The target was an anti-sigma factor antagonist from Micromonospora.

Target sequence: MGSSGDRFHVAMSVSDHVVDLRAVGEIDIATVASFRAALWSAPARPVLRLDLSGVRLLSAAGVRALVAAHLRVRARGGELVLVDPDPVVARVLRATGLHRVLPVRESARELVTCAAA

Starting binder sequence: SALEPEIALLQYLLKNFQKTARRLKDDFDRNGGPESKLRFIQFLRKFIKDHEAAIKELKEALAREQQ

The predicted pose of the binder on its target:
Amino acid sequence: MGSSGDRFHVAMSVSDHVVDLRAVGEIDIATVASFRAALWSAPARPVLRLDLSGVRLLSAAGVRALVAAHLRVRARGGELVLVDPDPVVARVLRATGLHRVLPVRESARELVTCAAA
Amino acid sequence: SALEPEIALLQYLLKNFQKTARRLKDDFDRNGGPESKLRFIQFLRKFIKDHEAAIKELKEALAREQQ
């Protein structure tokens, strides 16, 4: 019971303008290959949203994968957006300065609420 | 090459790790604190080591592309 696959998975939902990825589990040296594969498998869309609310651990390998994904998405004309990191992951993003490189959003509902007036 | 901007971004992040770790260590040495603070400092030091290794690997890969 319990393998690298059980410790980490990504769900994908594709629309015309957005790819939504939801990562769940731990992102470390044992799982980062799966994380990269999911990021690289996303079709090109103007926005790639990566929901981090289910991520319990973000290691240095994970931060490096995010940097590489950011550059790849931008080269394809899109934008990688990090969504809803839990407090532990948010602390890592802040300590690394990655929050200054990638947009970090706390809820998609704020954007919908503003537009729904 | 895609390697150059990746190296630059990782170096930027590394400077932030080093700054944060230095600040927290200096504060801990001066004022003390809970064990959790020391463990976070140790965590950041591991991030620094891992990122230094990754940058070294990328620089070697870049050198091979340019030959």

All structures and binding outcomes described here were computed rather than measured.

## Mutant 1: K37E/F47H

The predicted interaction made by the K37E/F47H mutant gained considerable strength over the starting design, the initial reference. On binder helix 2, Glu37 formed a salt bridge with target Arg91, whereas the like-charged lysine had made no lasting contact. Binder His47 gave up the phenylalanine's contacts with target Val63, Val92 and Thr96 but hydrogen-bonded to the backbone of Leu58 and Ala60. The two contributions could not be separated, and both changes were carried into the new reference.

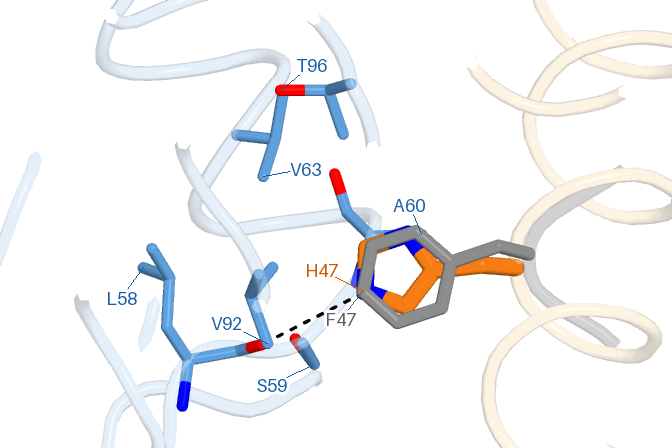
F47H (old side chain gray, new orange) with target Leu58, Ser59, Ala60, Val63, Val92 and Thr96 (blue). In every panel, a dashed line is a polar contact in that particular model; the description keeps to bonds found in a majority of the models.

## Mutant 2: E37Y/H47L

Within the binder, the E37Y/H47L changes sharply decreased predicted affinity and were discarded. The complex could not be modelled reliably, so any explanation rested on chemistry alone: tyrosine lacks the charge that paired with target Arg91, and a leucine side chain cannot hydrogen-bond to the target backbone.

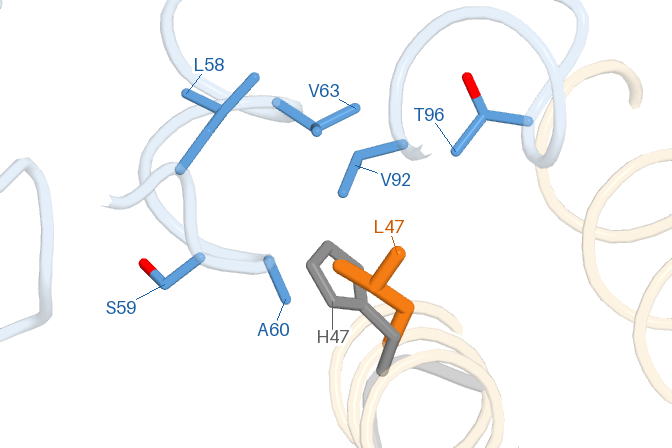
H47L, superimposed on the reference pose, near target Leu58, Ser59 and Ala60.

## Mutant 3: L10H/A54G

The computed affinity conferred by L10H/A54G trailed far behind that of the reference. On binder helix 1, His10 put a polar ring against target Val67, previously met by leucine, and also touched Arg64. On helix 2, binder Gly54 kept little of the alanine's contact with target Arg64. A poorer hydrophobic match, a helix loosened by glycine, or both may have been responsible.

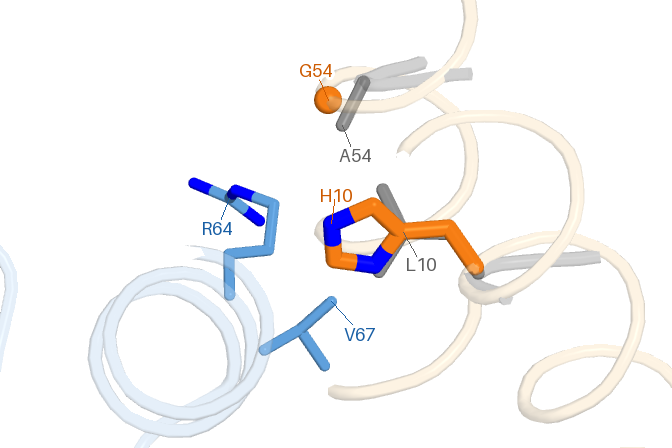
L10H/A54G with target Arg64 and Val67.

## Mutant 4: E37N/D50R

The modelled interaction between the target and the E37N/D50R mutant suffered. Binder Asn37 made a hydrogen bond to target Arg91 in place of the salt bridge, while binder Arg50 lay against target Ala60 as the aspartate had. Nearby, binder His47 lost its contacts with target Leu58 and Ser59. Both changes made the binder more positive, which may have suited this arginine-bearing surface poorly.

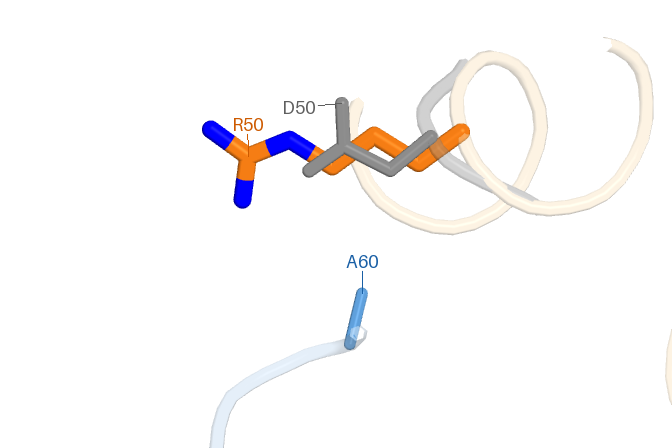
D50R beside target Ala60.

## Mutant 5: E6V/H47W

E6V/H47W was flagged for a large predicted loss of affinity. Binder Val6 preserved the helix 1 contact with target Leu71. Binder Trp47 reached target Val63 and Thr96, much as the original phenylalanine had, and lacked the histidine's backbone hydrogen bonds. A bulky hydrophobic ring may have fitted badly beside the target loop, although a cost from E6V could not be excluded.

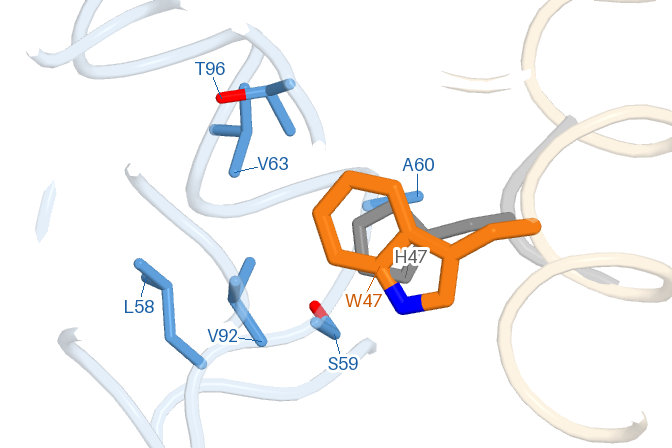
H47W with target Leu58, Ser59, Ala60, Val63 and Thr96.

## Mutant 6: L13V

The interaction made by the L13V mutant was predicted to gain strength over the reference. Binder Val13, on helix 1, met target Thr96 and Leu98 just as leucine had. Binder Leu9 now also reached target Leu98, and binder Tyr12 hydrogen-bonded to the backbone of target Gly97, although bonds to target Ala60 and Ala95 were lost. The shorter side chain may have let its neighbours settle closer to the target. This mutant became the reference.

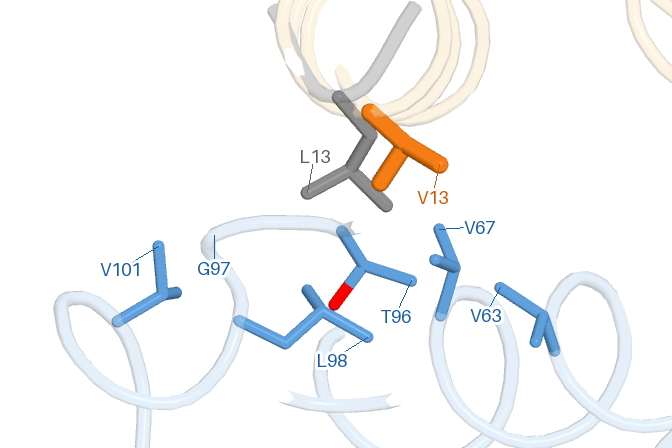
L13V among target Val63, Val67, Thr96, Gly97, Leu98 and Val101.

## Mutant 7: F17T/L44G

The F17T/L44G changes increased the binder's predicted affinity. On helix 1, binder Thr17 kept the main-chain hydrogen bond with target Ala95 but shed the ring's packing against Val92, Ala95 and Thr96. On helix 2, binder Gly44 lost only a glancing contact. Binder Thr20 and His47 regained hydrogen bonds to the backbone of target Ala95 and Ala60, respectively, suggesting that less bulk allowed better seating. Both changes were carried forward.

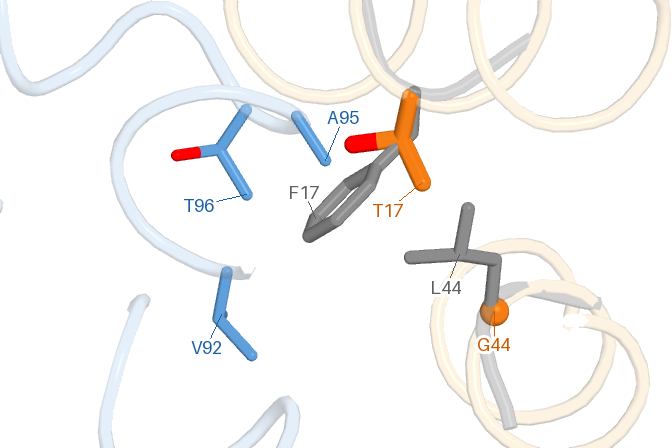
F17T/L44G with target Val92, Ala95 and Thr96.

## Mutant 8: V13Q/F40M

The expected affinity of V13Q/F40M fell far below that of the reference, and no trustworthy binding arrangement emerged. In the reference, binder Val13 had rested on target Thr96 and Leu98, and Phe40 of binder helix 2 on target Arg91 and Val92. Burying a polar amide at the first site or removing the ring at the second could each have been costly.

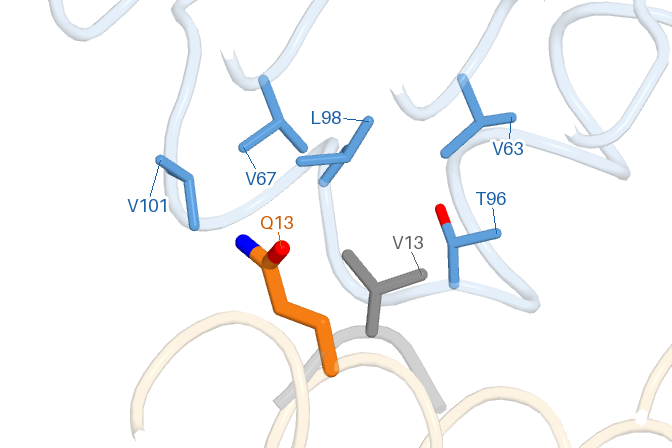
V13Q, overlaid on the reference pose, among target Val63, Val67, Thr96, Leu98 and Val101.

## Mutant 9: L9V/N16Y

The predicted interaction between the target and the L9V/N16Y mutant was essentially unaffected. On helix 1, the shorter binder Val9 held target Val67 and Leu71 but no longer reached Val101. Binder Tyr16 exchanged a hydrogen bond to target Arg100 for broader packing that extended to Ala95, His99 and Arg100. Neither change was kept.

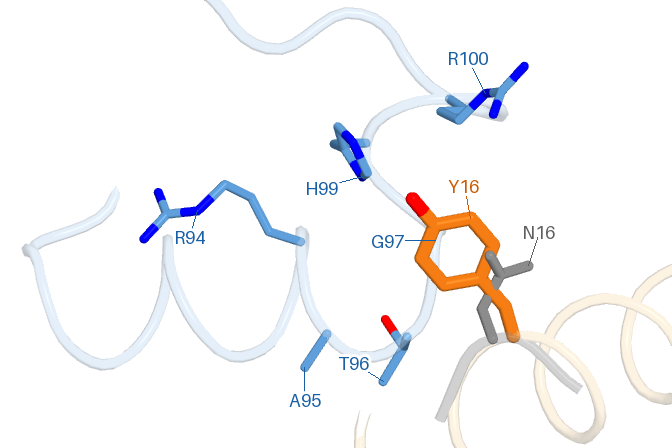
N16Y with target Ala95, Thr96, Gly97, His99 and Arg100.

## Mutant 10: L9A/Y12I

L9A/Y12I registered as roughly neutral for predicted affinity. Binder Ala9 only grazed target Val67 and lost Leu71 and Val101. Binder Ile12 lacked the tyrosine's hydrogen bonds to target Gly97 and Arg100. A salt bridge between binder Glu6 and target Arg64 appeared, but the contacts did not fully explain why such losses were tolerated. The reference was retained.

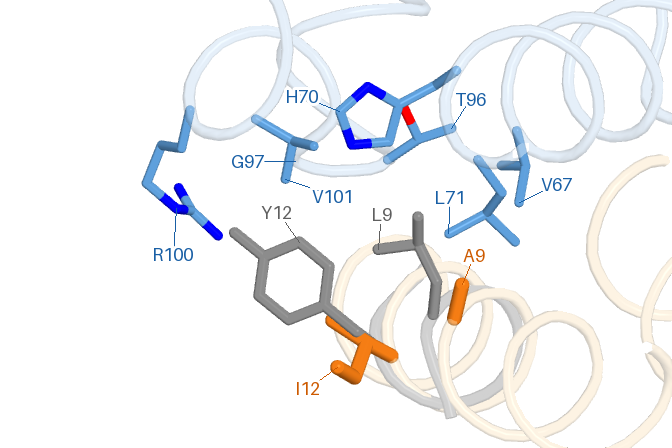
L9A/Y12I with target Val67, Leu71, Thr96, Gly97, Arg100 and Val101.

## Mutant 11: E37W

The modelled interaction made by the E37W mutant lost strength against the reference. Binder Trp37 found no stable partner to replace the salt bridge with target Arg91, and new salt bridges from binder Glu6 and Glu57 to target Arg64 did not make up the difference. As a single change, it suggested that a polar partner for target Arg91 mattered.

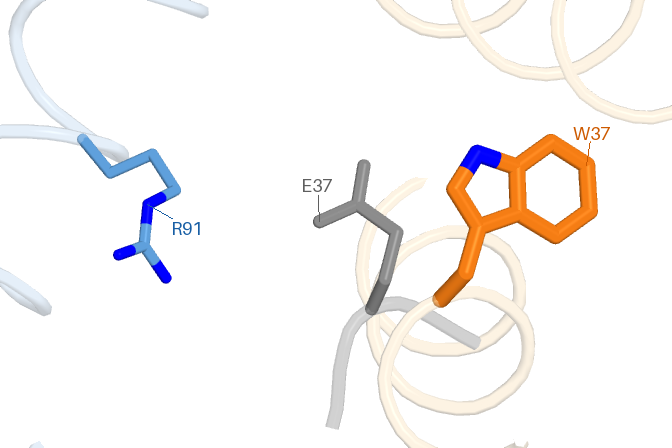
E37W with target Arg91.

## Mutant 12: Y12W/H51F

The Y12W/H51F changes did not appreciably alter the binder's computed affinity and were not kept. Binder Trp12 lay against target Gly97, Arg100 and Val101 without the tyrosine's hydrogen bonds. On helix 2, binder Phe51 stayed on target Ala60 and Val63, trading a hydrogen bond to Arg64 for contact with Thr96. Aromatic packing, or a new salt bridge from binder Glu57 to target Arg64, may have compensated.

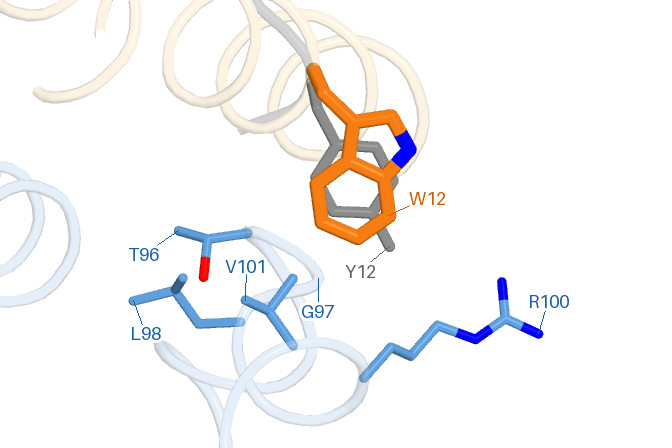
Y12W with target Gly97, Arg100 and Val101.

## Mutant 13: N16Y

The predicted affinity conferred by N16Y alone about equalled that of the reference. Binder Tyr16 hydrogen-bonded to target Arg100, as asparagine had, and spread onto Ala95 and His99. However, binder Tyr12 lost its bond to target Arg100, and binder Val13 its packing against target Thr96 and Leu98. The ring seemed to redistribute contacts without net benefit, and the reference stood.

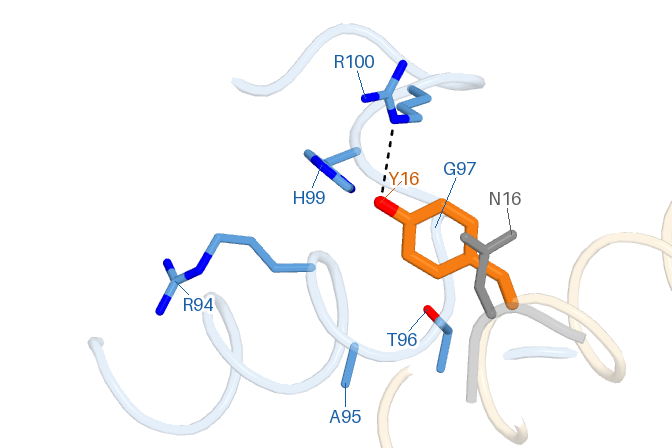
N16Y beside target Arg94, Ala95, Thr96, Gly97, His99 and Arg100.

## Mutant 14: Y12W/H47A

The computed interaction between the target and the Y12W/H47A mutant was largely unaffected. Binder Trp12 again covered target Gly97 and Val101, while binder Ala47 merely brushed target Ala60 and made none of the histidine's hydrogen bonds. Those bonds therefore appeared dispensable in this background, and avoiding a large hydrophobic residue there may have mattered more. Neither change was adopted.

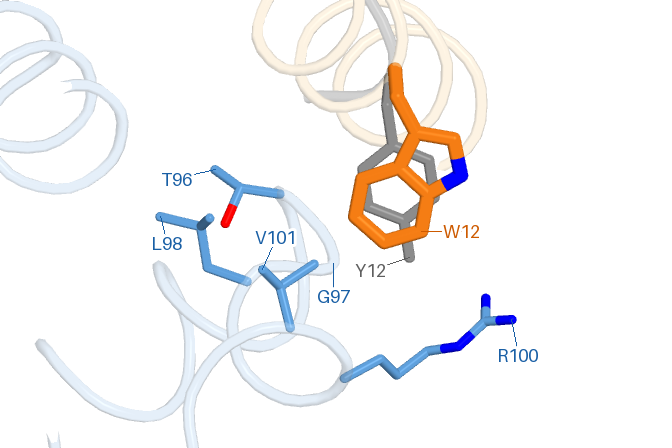
Y12W beside target Thr96, Gly97, Leu98, Arg100 and Val101.

## Mutant 15: H51F/A61E

For H51F/A61E, the prediction indicated little or no effect on affinity. Binder Phe51 again left target Arg64 for Thr96, and binder Glu57 again paired with that arginine. Position 61 of binder helix 2 made no persistent target contact as either alanine or glutamate, consistent with a site outside the interface. The reference was unchanged.

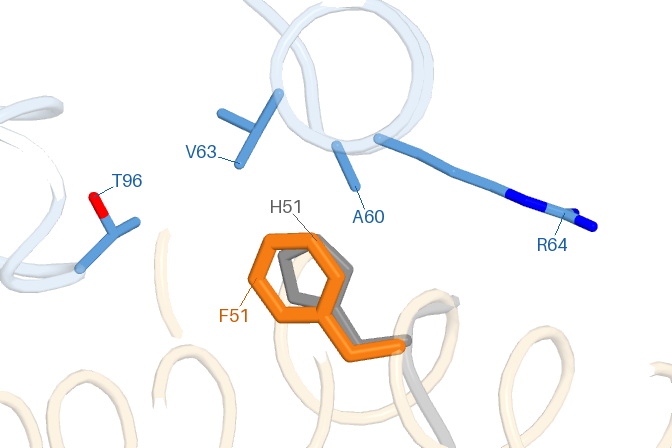
H51F with target Ala60, Val63, Arg64 and Thr96.

## Mutant 16: F43Q/H47Q

The interaction made by the F43Q/H47Q mutant kept approximately the predicted strength of the reference. On helix 2, binder Gln43 gave up the phenylalanine's packing along the target loop from Leu57 to Ser59. Binder Gln47 preserved the hydrogen bond to the backbone of target Leu58 and the contact with Ala60. An amide could apparently stand in for histidine, but the changes were not carried forward.

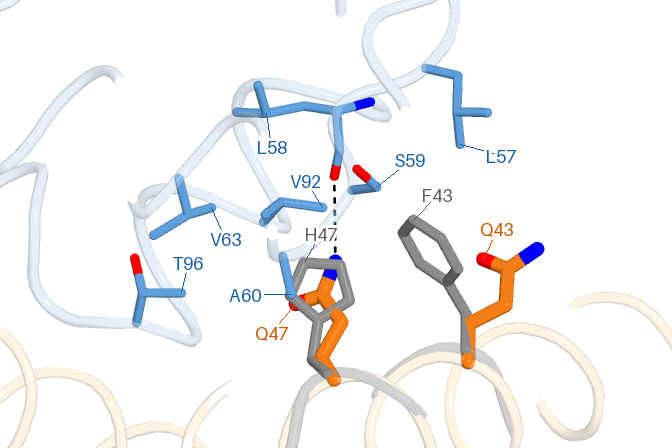
F43Q/H47Q with target Leu57, Leu58, Ser59 and Ala60.

## Mutant 17: E37Q

The E37Q change left the binder's predicted affinity about the same and was not kept. Binder Gln37 replaced the salt bridge to target Arg91 with a hydrogen bond. Together with E37W, this suggested that polar contact mattered more than charge. The shorter asparagine had also bonded to that arginine in a mutant that fared worse, but it had been accompanied by D50R.

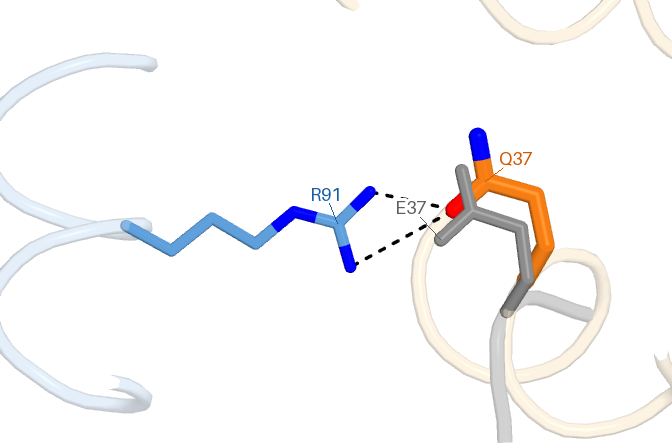
E37Q with target Arg91.

## Overall best design

The best design was mutant 7, which carried L13V/F17T/K37E/L44G/F47H relative to the start. It was predicted to bind far more strongly than the starting design, and its interface was modelled with confidence.

Final binder sequence: SALEPEIALLQYVLKNTQKTARRLKDDFDRNGGPESELRFIQFGRKHIKDHEAAIKELKEALAREQQ

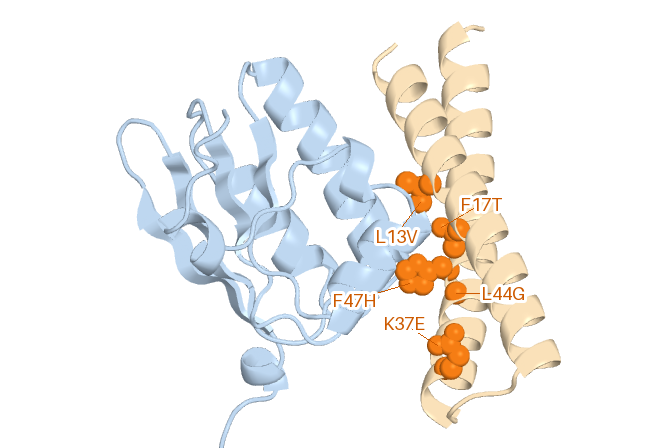
The final complex, with the target pale blue, the binder pale orange and side chains that differ from the start as orange spheres.

## What the predictions favored

On binder helix 1, the predictions favored hydrophobic residues facing target Val67 and Leu98: leucine at position 10 and a compact side chain at 13, where valine outperformed leucine. Binder Tyr12, Asn16, Thr17 and Thr20 added hydrogen bonds along target Ala95 to Arg100. Reducing bulk at binder positions 17 and 44 helped when done together.

On binder helix 2, they favored a long polar residue, glutamate or glutamine, at position 37 opposite target Arg91, and a polar or small residue (histidine, glutamine or alanine) at 47 beside target Leu58 to Ala60. Binder Phe40 and Ala54 supplied packing against target Arg91 and Arg64, respectively. Binder positions 9, 12, 16, 43 and 51 also contacted the target but tolerated the replacements tried.

The predictions disfavored tryptophan at binder position 37. On the less certain evidence of paired changes, they also argued against tyrosine at 37, large hydrophobic residues at 47, polar residues at 10 or 13, methionine at 40, arginine at 50 and glycine at 54. Overall, they favored compact hydrophobic packing and a polar partner for target Arg91 over added bulk.